Antibody mutations against a four helix bundle protein

Our target is a four helix bundle protein from Chloroflexota, possibly one domain of it: MPVQSLEEIEIFKLAEEISDKWWNIVSSWSPFAKDTIGKQLVRAVDSIGANIAESYGRYHFAEKINHLYYSRGSLYEAKFFARRALKRKLVDQATYDNMLGDLSKLAPMLNAYIKSKRTQKKNA

Our starting antibody Fv, with VH and VL each numbered sequentially, is: VH: QVQLQQWGAGLLKPSETLSLTCAVYGGSVKGYSWSWIRQPPGKGLEWIGEIDPLGDIDYNPSLKSRVTISVDTSKNQFSLKLSSVTAADTAVYYCARYYFRADGFGMQNWGQGTLVTVSS VL: DVVMTQSPLSLPVTPGEPASISCRSSQSLADELGMYLFDWYLQKPGQSPQLLIYLLEVQASGVPDRFSGSGSGTDFTLKISRVEAEDVGVYYCMQSTHEPKTFGQGTKVEIK

In silico complex, binder last:
Amino acid sequence: MPVQSLEEIEIFKLAEEISDKWWNIVSSWSPFAKDTIGKQLVRAVDSIGANIAESYGRYHFAEKINHLYYSRGSLYEAKFFARRALKRKLVDQATYDNMLGDLSKLAPMLNAYIKSKRTQKKNA
Amino acid sequence: QVQLQQWGAGLLKPSETLSLTCAVYGGSVKGYSWSWIRQPPGKGLEWIGEIDPLGDIDYNPSLKSRVTISVDTSKNQFSLKLSSVTAADTAVYYCARYYFRADGFGMQNWGQGTLVTVSS
Amino acid sequence: DVVMTQSPLSLPVTPGEPASISCRSSQSLADELGMYLFDWYLQKPGQSPQLLIYLLEVQASGVPDRFSGSGSGTDFTLKISRVEAEDVGVYYCMQSTHEPKTFGQGTKVEIK
């Protein structure tokens, strides 16, 4: 099988799509909200894709797997800040449900990708 | 490297208020979650509550009516108060940082523990 | 509250041999994203607890490769592939998926 470029990997494409969507949500907030919870939310959601990219660039399976764990951790951080944004009324319930839906698409794909890499490490 | 140092009165009478302080060294109290956990002598661990990086607090429902957790950012400290103590509150009390970042989760940093004894 | 039940409660071990600790929860620990906010802690004699494993299976910094975590749903396992003398102490599972956070009752590991 030819080696896919990073930009062709479905989970990375989805992570970037979600990051751009959440950026647009945050960009409409007040300056105070952007400078506090908005920064944290954008950093967390961008880190999902950034850690997938870091994993892609690593040679050893152990390092690849660690960065995918970091990506999964970032996914949970993004959920945490999205939930806080709802509580602070920076997003309404419908927007929050859509944001949780975005993460719910990514999470099983990321878990499957991690499992695939763990299997490859065992067989190497 | 973050280190936690805790202190407070170790001997209380029933009905008094337990008051413990945890100082944070090698890092900031801002931007993390901070937890209190207790361990009665010879028994397991019980989570008391925590304050998250945005200032929201969760308490164990079993203690919620008597417990207060607070943060003093100017001193880089956080605190526990437990009112109306009884002998059942005798335990070693721990402070901890609940870390949640891409590179780690969980209670990664713990204070040294403070034995609090409530006399009869 | 989610009840976390460990077995065995006492585990005598011989250095160099494997060991396994079970933890069961009274309800599923998978959140709506399929993630498990599930940790293992070790409290060595006279010390504060220390984190071993977080998010079900991820080794904390500085934790030897001989420690591994696994599980799903309500059933979880900590394995030590080759026990060393320094591994003695009380092991606790903990869940953060549901409020309040709750610990198992502990498994005391000691040398035979």
């Amino acid at each position: 099988m030819p080696v896919q470029s990073l930009e062709e990997i479905e989970i990375f494409k989805l992570a970037e799509e979600i990051s751009d969507k959440w950026w647009n949500i945050v960009s409409s907030w007040s300056p105070f909200a952007k400078d506090t919870i908005g920064k944290q939310l954008v950093r967390a959601v961008d880190s999902i894709g950034a850690n997938i990219a870091e994993s892609y660039g690593r040679y050893h399976f152990a390092e690849k797997i660690n960065h995918l764990y970091y990506s999964r951790g970032s996914l949970y951080e993004a959920k945490f800040f999205a939930r806080r944004a709802l509580k602070r009324k920076l997003v309404d319930q419908a927007t929050y449900d859509n944001m949780l839906g975005d993460l719910s698409k990514l999470a099983p794909m990321l878990n499957a990708y991690i499992k695939s890499k763990r299997t490859q490490k065992k067989n190497a | 490297q973050v280190q936690l140092q805790q202190w407070g009165a170790g001997l209380l009478k029933p009905s008094e208020t337990l008051s413990l302080t945890c100082a944070v060294y090698g890092g900031s109290v801002k931007g993390y979650s901070w937890s209190w956990i207790r361990q009665p002598p010879g028994k397991g661990l019980e989570w008391i509550g925590e304050i998250d990086p945005l200032g929201d607090i969760d308490y164990n429902p079993s203690l919620k009516s008597r417990v207060t957790i607070s943060v003093d950012t100017s001193k880089n400290q956080f605190s526990l108060k437990l009112s109306s103590v009884t002998a059942a509150d005798t335990a070693v009390y721990y402070c901890a940082r609940y870390y949640f970042r891409a590179d780690g989760f969980g209670m990664q940093n713990w204070g040294q523990g403070t034995l609090v004894t409530v006399s009869s | 509250d989610v009840v976390m039940t460990q077995s065995p409660l006492s585990l005598p071990v011989t250095p160099g041999e494997p060991a396994s600790i079970s933890c069961r929860s009274s309800q599923s620990l998978a959140d709506e994203l399929g993630m498990y906010l599930f940790d293992w802690y070790l409290q060595k004699p006279g010390q504060s607890p220390q984190l071993l494993i977080y998010l079900l299976e991820v080794q904390a910094s500085g934790v030897p490769d001989r420690f591994s975590g696994s599980g799903s749903g309500t059933d979880f396992t900590l394995k030590i592939s080759r026990v060393e003398a320094e591994d003695v102490g009380v092991y606790y599972c903990m869940q953060s998926t549901h409020e309040p956070k709750t610990f198992g009752q502990g498994t005391k590991v000691e040398i035979k």

Every structure and binding effect here comes from computation, and none has been measured.

1. We begin with VH L54F. Carrying it, the antibody is predicted to attach to the target about as firmly as before. Position 54 sits in CDR-H2, and the mutation trades a branched hydrophobic side chain for a larger, aromatic one. Neither antibody settles into a reliable position on the target, so we have no contacts to interpret. The starting design remains our parent, meaning the best design so far, on which the next mutant is built.

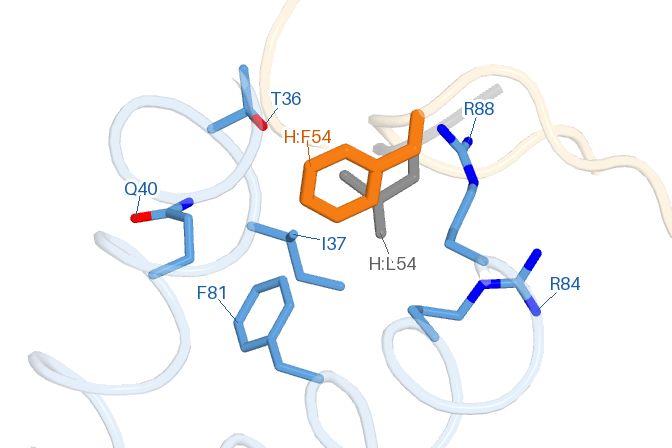
VH L54F with target T36, I37, Q40, F81, R84 and R88, showing the old side chain in gray, the new one in orange and the target's residues in blue. The close-ups each come from a single predicted structure, whose polar contacts are dashed; the description keeps to bonds found in a majority of the models.

2. Next come VH F105D and VL E57G together. Relative to the parent, they make a poorer predicted binder. One replaces an aromatic ring in CDR-H3 with a small acid, and the other strips an acidic side chain from CDR-L2. The binding mode is uncertain before and after, so we cannot trace the loss to a contact or to either mutation alone. We keep the parent.

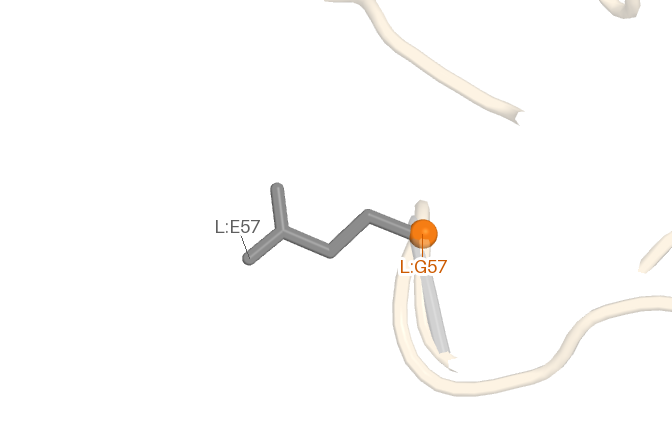
VL E57G, with the old binder laid onto the new pose and no target residue near enough to be drawn.

3. For VL L33K, predicted affinity goes down. This puts a flexible, positively charged side chain in place of a hydrophobic one in CDR-L1. Lysine is costly to bury without an acidic partner, but with the antibody's placement still unresolved, we cannot tell whether that is the trouble. The leucine stays.

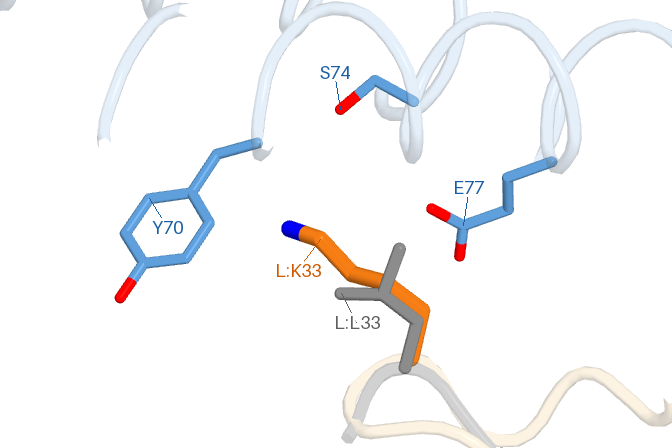
VL L33K with target Y70, S74 and E77, the old binder being laid onto the new pose.

4. Staying in CDR-L1, we have VL D31Q with VL E32M, and the pair seems to hurt modelled binding. Two neighbouring acids become neutral, one polar and one hydrophobic. Perhaps the loop's negative charge is useful, although there is no dependable model of the complex to show it. Neither mutation is carried forward.

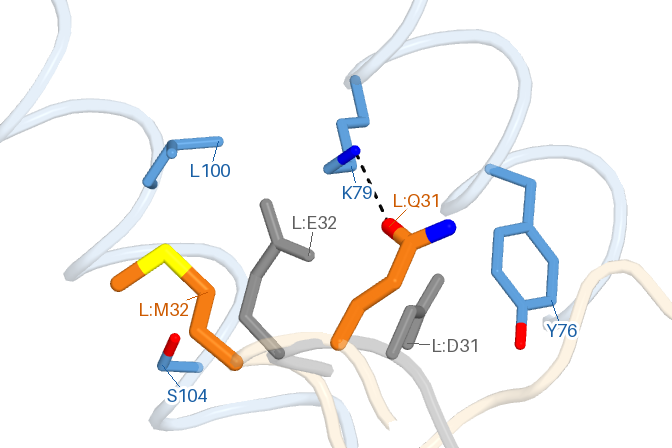
VL D31Q and VL E32M with target Y76, K79, L100 and S104.

5. Now take VL L33F with VL E57S. Carrying these, the antibody is expected to hold the target less firmly. The CDR-L1 leucine grows into a ring, while the CDR-L2 glutamate shrinks to a small, neutral side chain. Both positions have now appeared twice in weaker mutants, but only VL 33 has been changed alone, and we still lack trustworthy contacts. The parent is unchanged.

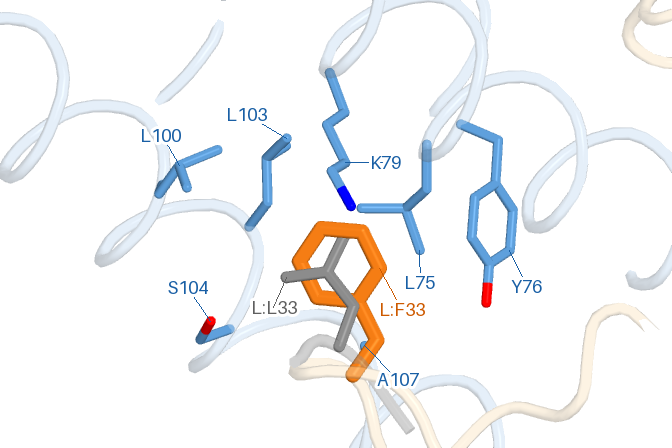
VL L33F with target L75, Y76, K79, L100, L103, S104 and A107.

6. Our next mutation is VH S33F, in CDR-H1. Compared with the parent, it gives a better predicted binder. With serine there, the antibody has no well-defined place on the target. With phenylalanine it has one, and the new ring rests against target F80. A plausible reading is that serine is too short and polar to cover this aromatic side chain, whereas a second ring can bury it and help anchor the antibody. This mutant becomes the parent.

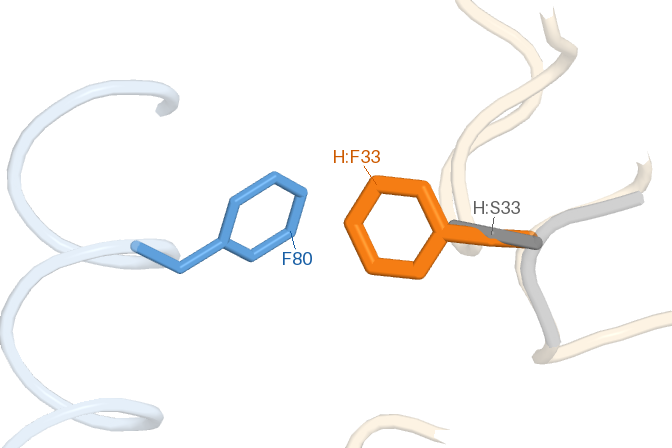
VH S33F with target F80.

7. With VH D103G, in CDR-H3, computed affinity goes up. The aspartate lies against target Y70, which the glycine only grazes, and the neighbouring VH A102 loses its contact with target S74. So the lost contacts do not explain the gain. My inference is that the acid itself is unwelcome, since holding a carboxylate against a tyrosine ring can cost it favorable interactions with water. We carry the glycine forward alongside VH F33.

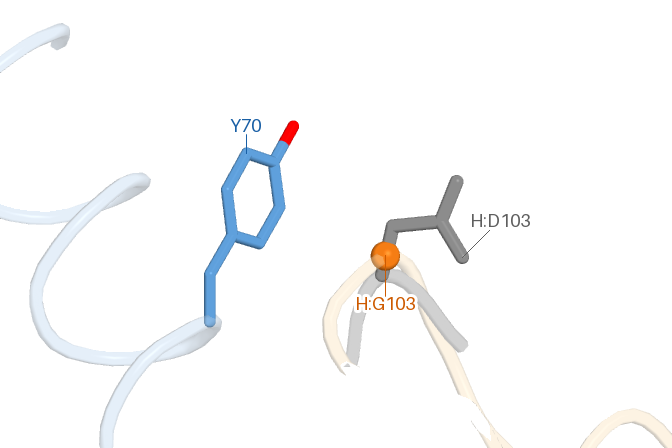
VH D103G with target Y70.

8. Here we combine VH D56S and VH F105Y, which appear to hurt predicted binding badly. In the parent, VH D56 of CDR-H2 lies against target R84 and forms salt bridges with both R84 and R88. Serine still hydrogen bonds to those arginines, but offers them no opposite charge. In CDR-H3, VH F105 sits against target G73 and Y76. Tyrosine stays on G73 and hydrogen bonds to the target backbone at G73 and E77, but gives up Y76. The salt bridge from VH R101 to target E77 also disappears. The new hydrogen bonds are probably a poor exchange for charge pairing and aromatic contact, though we cannot divide the blame between the mutations. Both are dropped.

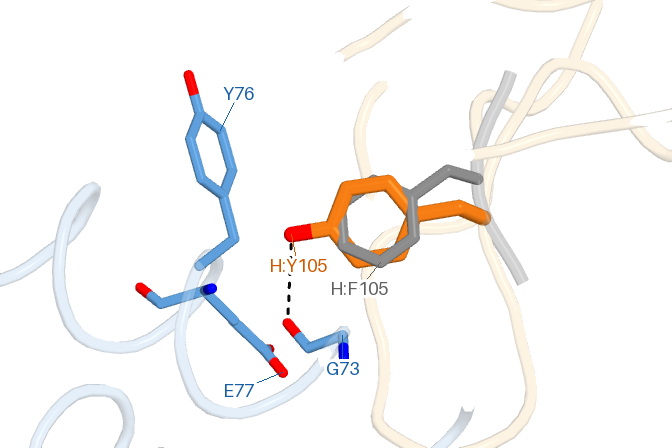
VH F105Y with target G73, Y76 and E77.

9. Then we have VH F100K with VL E32G. Carrying both, the antibody is predicted to bind less tightly. The ring of VH F100, in CDR-H3, spans target Y76, E77 and F80. Lysine merely brushes E77, with no salt bridge despite their opposite charges. In CDR-L1, VL E32 pairs with target K79 and leans on target L100, and glycine loses both, leaving a faint touch on target S104. VH R101 gains some packing against target E77, evidently too little to compensate. Either mutation, or both, could account for the decline. The parent stands.

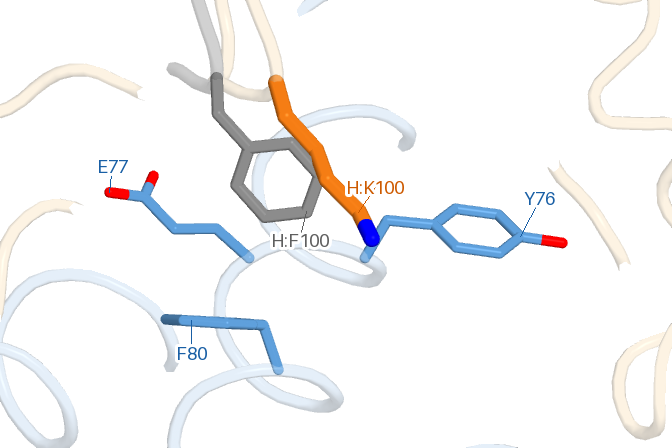
VH F100K with target Y76, E77 and F80.

10. We return to VH L54F, now in a parent that has VH F33 and G103. Relative to that parent, it makes a far poorer predicted binder. The leucine nestles among target I37, F81, R84 and R88. The phenylalanine keeps I37, F81 and R88, reaches target T36 and adds a backbone hydrogen bond to R88, but it leaves R84. Its neighbours suffer too: VH P53 comes off target F80, and VH D56 no longer packs against R84. In this setting, the larger ring may be accommodated at the expense of the rest of CDR-H2. We keep the leucine.

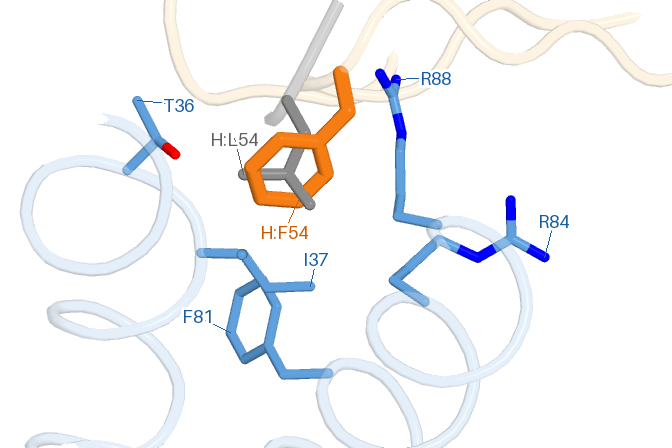
VH L54F with target T36, I37, F81, R84 and R88.

11. For VL L37Y, in CDR-L1, the affinity prediction moves down. Leucine and tyrosine both lie against target Y76. The mutant even adds a backbone hydrogen bond between VL Y36 and that residue, and brings VL L55 into contact with it. These contacts do not account for the loss. A rigid ring with a polar tip may simply fit this spot less comfortably than an aliphatic chain. The mutation is left behind.

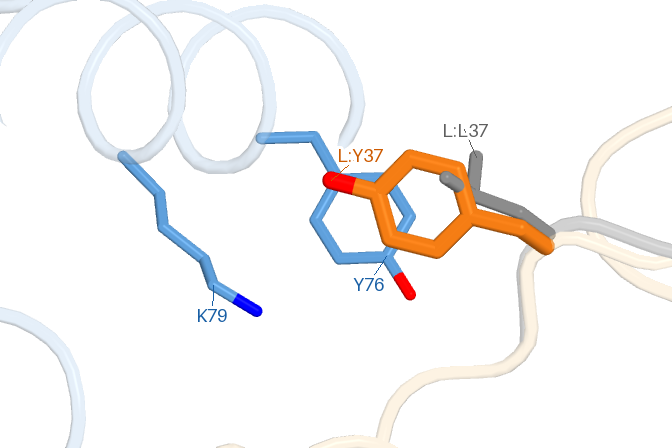
VL L37Y with target Y76 and K79.

12. Back in CDR-H3, VH F100M seems to make little difference to modelled binding. Phenylalanine touches target Y76, E77 and F80, while methionine retains only F80. That suggests hydrophobic cover of F80 may be the important part of this position's job. It would also fit the weaker lysine mutant, which loses F80, though that one carries a second mutation. With no clear gain, the parent keeps its phenylalanine.

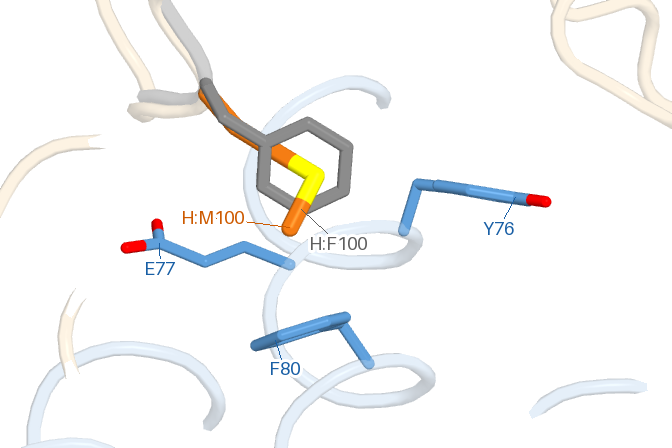
VH F100M with target Y76, E77 and F80.

13. Now consider VH G103K with VL L37M. Carrying this pair, the antibody is expected to attach more firmly. Where glycine hardly reaches target Y70, lysine lies against it, and its long, positively tipped chain should suit an aromatic ring better than the original aspartate. Methionine keeps the leucine's contact with target Y76 and is more pliable than the tyrosine we saw there. Around them, VH A102 regains target S74, VL M35 meets target A107, and VL L55 meets target Y76. VH R101 loses its salt bridge to target E77, so that bridge appears dispensable here. The broader packing may explain the gain, but neither mutation can claim it alone. Both enter the new parent.

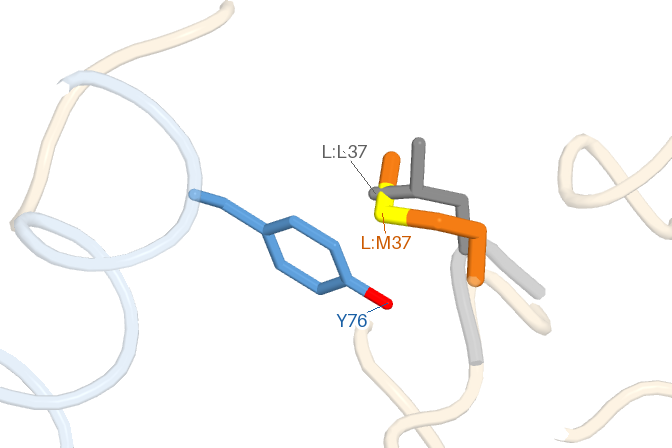
VL L37M with target Y76.

14. We come to VH L54F again, this time alongside VH K103 and VL M37. Against this parent, it produces a better predicted binder. The leucine contacts target I37, F81, R84 and R88, and already has the backbone hydrogen bond to R88. The phenylalanine preserves all of that except I37, and picks up target F80. Notice the contrast with mutant 10, where the ring reaches toward T36 and leaves R84. Here it joins the target's aromatic pair, F80 and F81, while staying on both arginines. The same mutation has now been neutral, strongly harmful and helpful in the predictions, so its value probably depends on how the rest of the antibody seats the loop. This mutant becomes the parent.

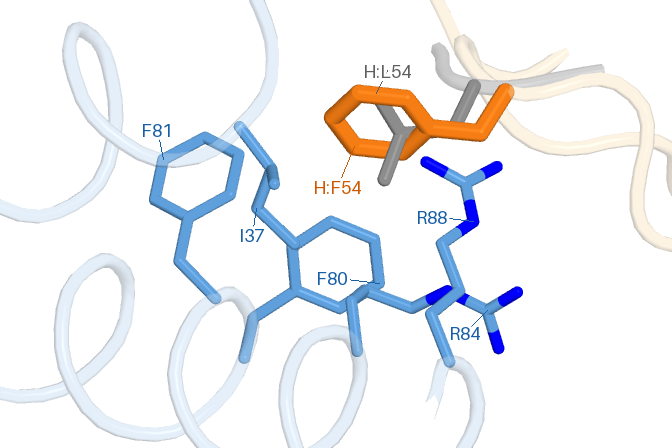
VH L54F with target I37, F80, F81, R84 and R88.

15. With VH F33G, predicted affinity falls. The CDR-H1 phenylalanine rests on target F80, whereas glycine makes no lasting contact with the target. Together with the original serine, this suggests that a small residue here leaves useful aromatic packing unfilled, even when VH F54 and F100 also reach F80 in the parent. We keep VH F33.

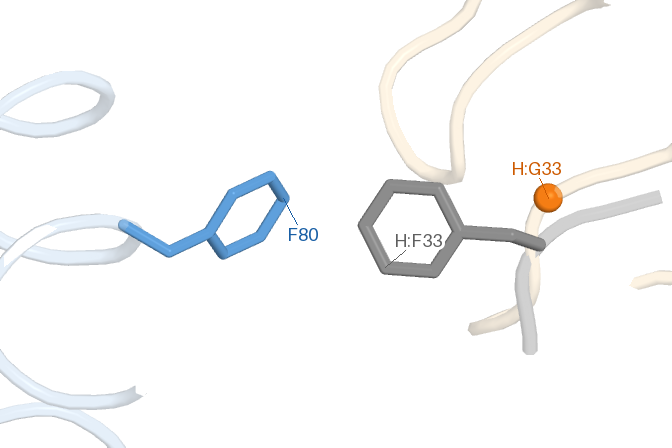
VH F33G with target F80.

The best design overall is mutant 14, which differs from the start by VH S33F, VH L54F, VH D103K and VL L37M. It is predicted to bind far better than the starting antibody, and its interface is modelled with confidence.

Its sequence is: VH: QVQLQQWGAGLLKPSETLSLTCAVYGGSVKGYFWSWIRQPPGKGLEWIGEIDPFGDIDYNPSLKSRVTISVDTSKNQFSLKLSSVTAADTAVYYCARYYFRAKGFGMQNWGQGTLVTVSS VL: DVVMTQSPLSLPVTPGEPASISCRSSQSLADELGMYMFDWYLQKPGQSPQLLIYLLEVQASGVPDRFSGSGSGTDFTLKISRVEAEDVGVYYCMQSTHEPKTFGQGTKVEIK

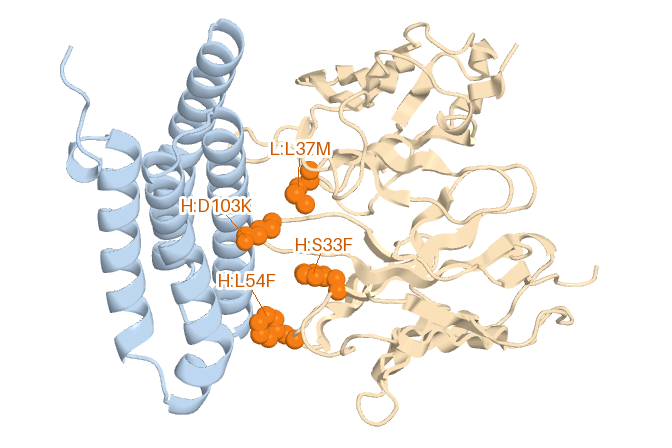
The whole final complex, with the target in pale blue, the binder in pale orange and the side chains that differ from the start as orange spheres.

So what does this target want? The predictions favor hydrophobic cover for the aromatic residues on its helical face. Target F80 is met by phenylalanines at VH 33, 54 and 100. The case for a large side chain is clearest at VH 33, methionine does about as well at VH 100, and the ring at VH 54 helps only in the setting where it reaches F80 and keeps R84. Target Y76 is surrounded by VH F100 and F105 and by VL M35, M37 and L55, with hydrogen bonds from VL D31 and Y36. Nearby, VL L33 lies against target K79, L103 and S104.

Around that core, the models favor acids facing the target's basic residues. VH D52 pairs with target R84, VH D56 with R84 and R88, VL D31 and E32 with K79, and VL E57 with R72. Every mutant that removes one of these acids is predicted to be weaker, although each carries another mutation as well. Beside target Y70 the preference changes, and the predictions favor glycine at VH 103, or lysine in company with VL M37, over aspartate.

They argue against small residues at VH 33, lysine at VL 33 and tyrosine at VL 37, and they give no support to trading salt bridges and aromatic packing for extra hydrogen bonds. They also favor judging a bulky residue at VH 54 afresh whenever the rest of the interface changes.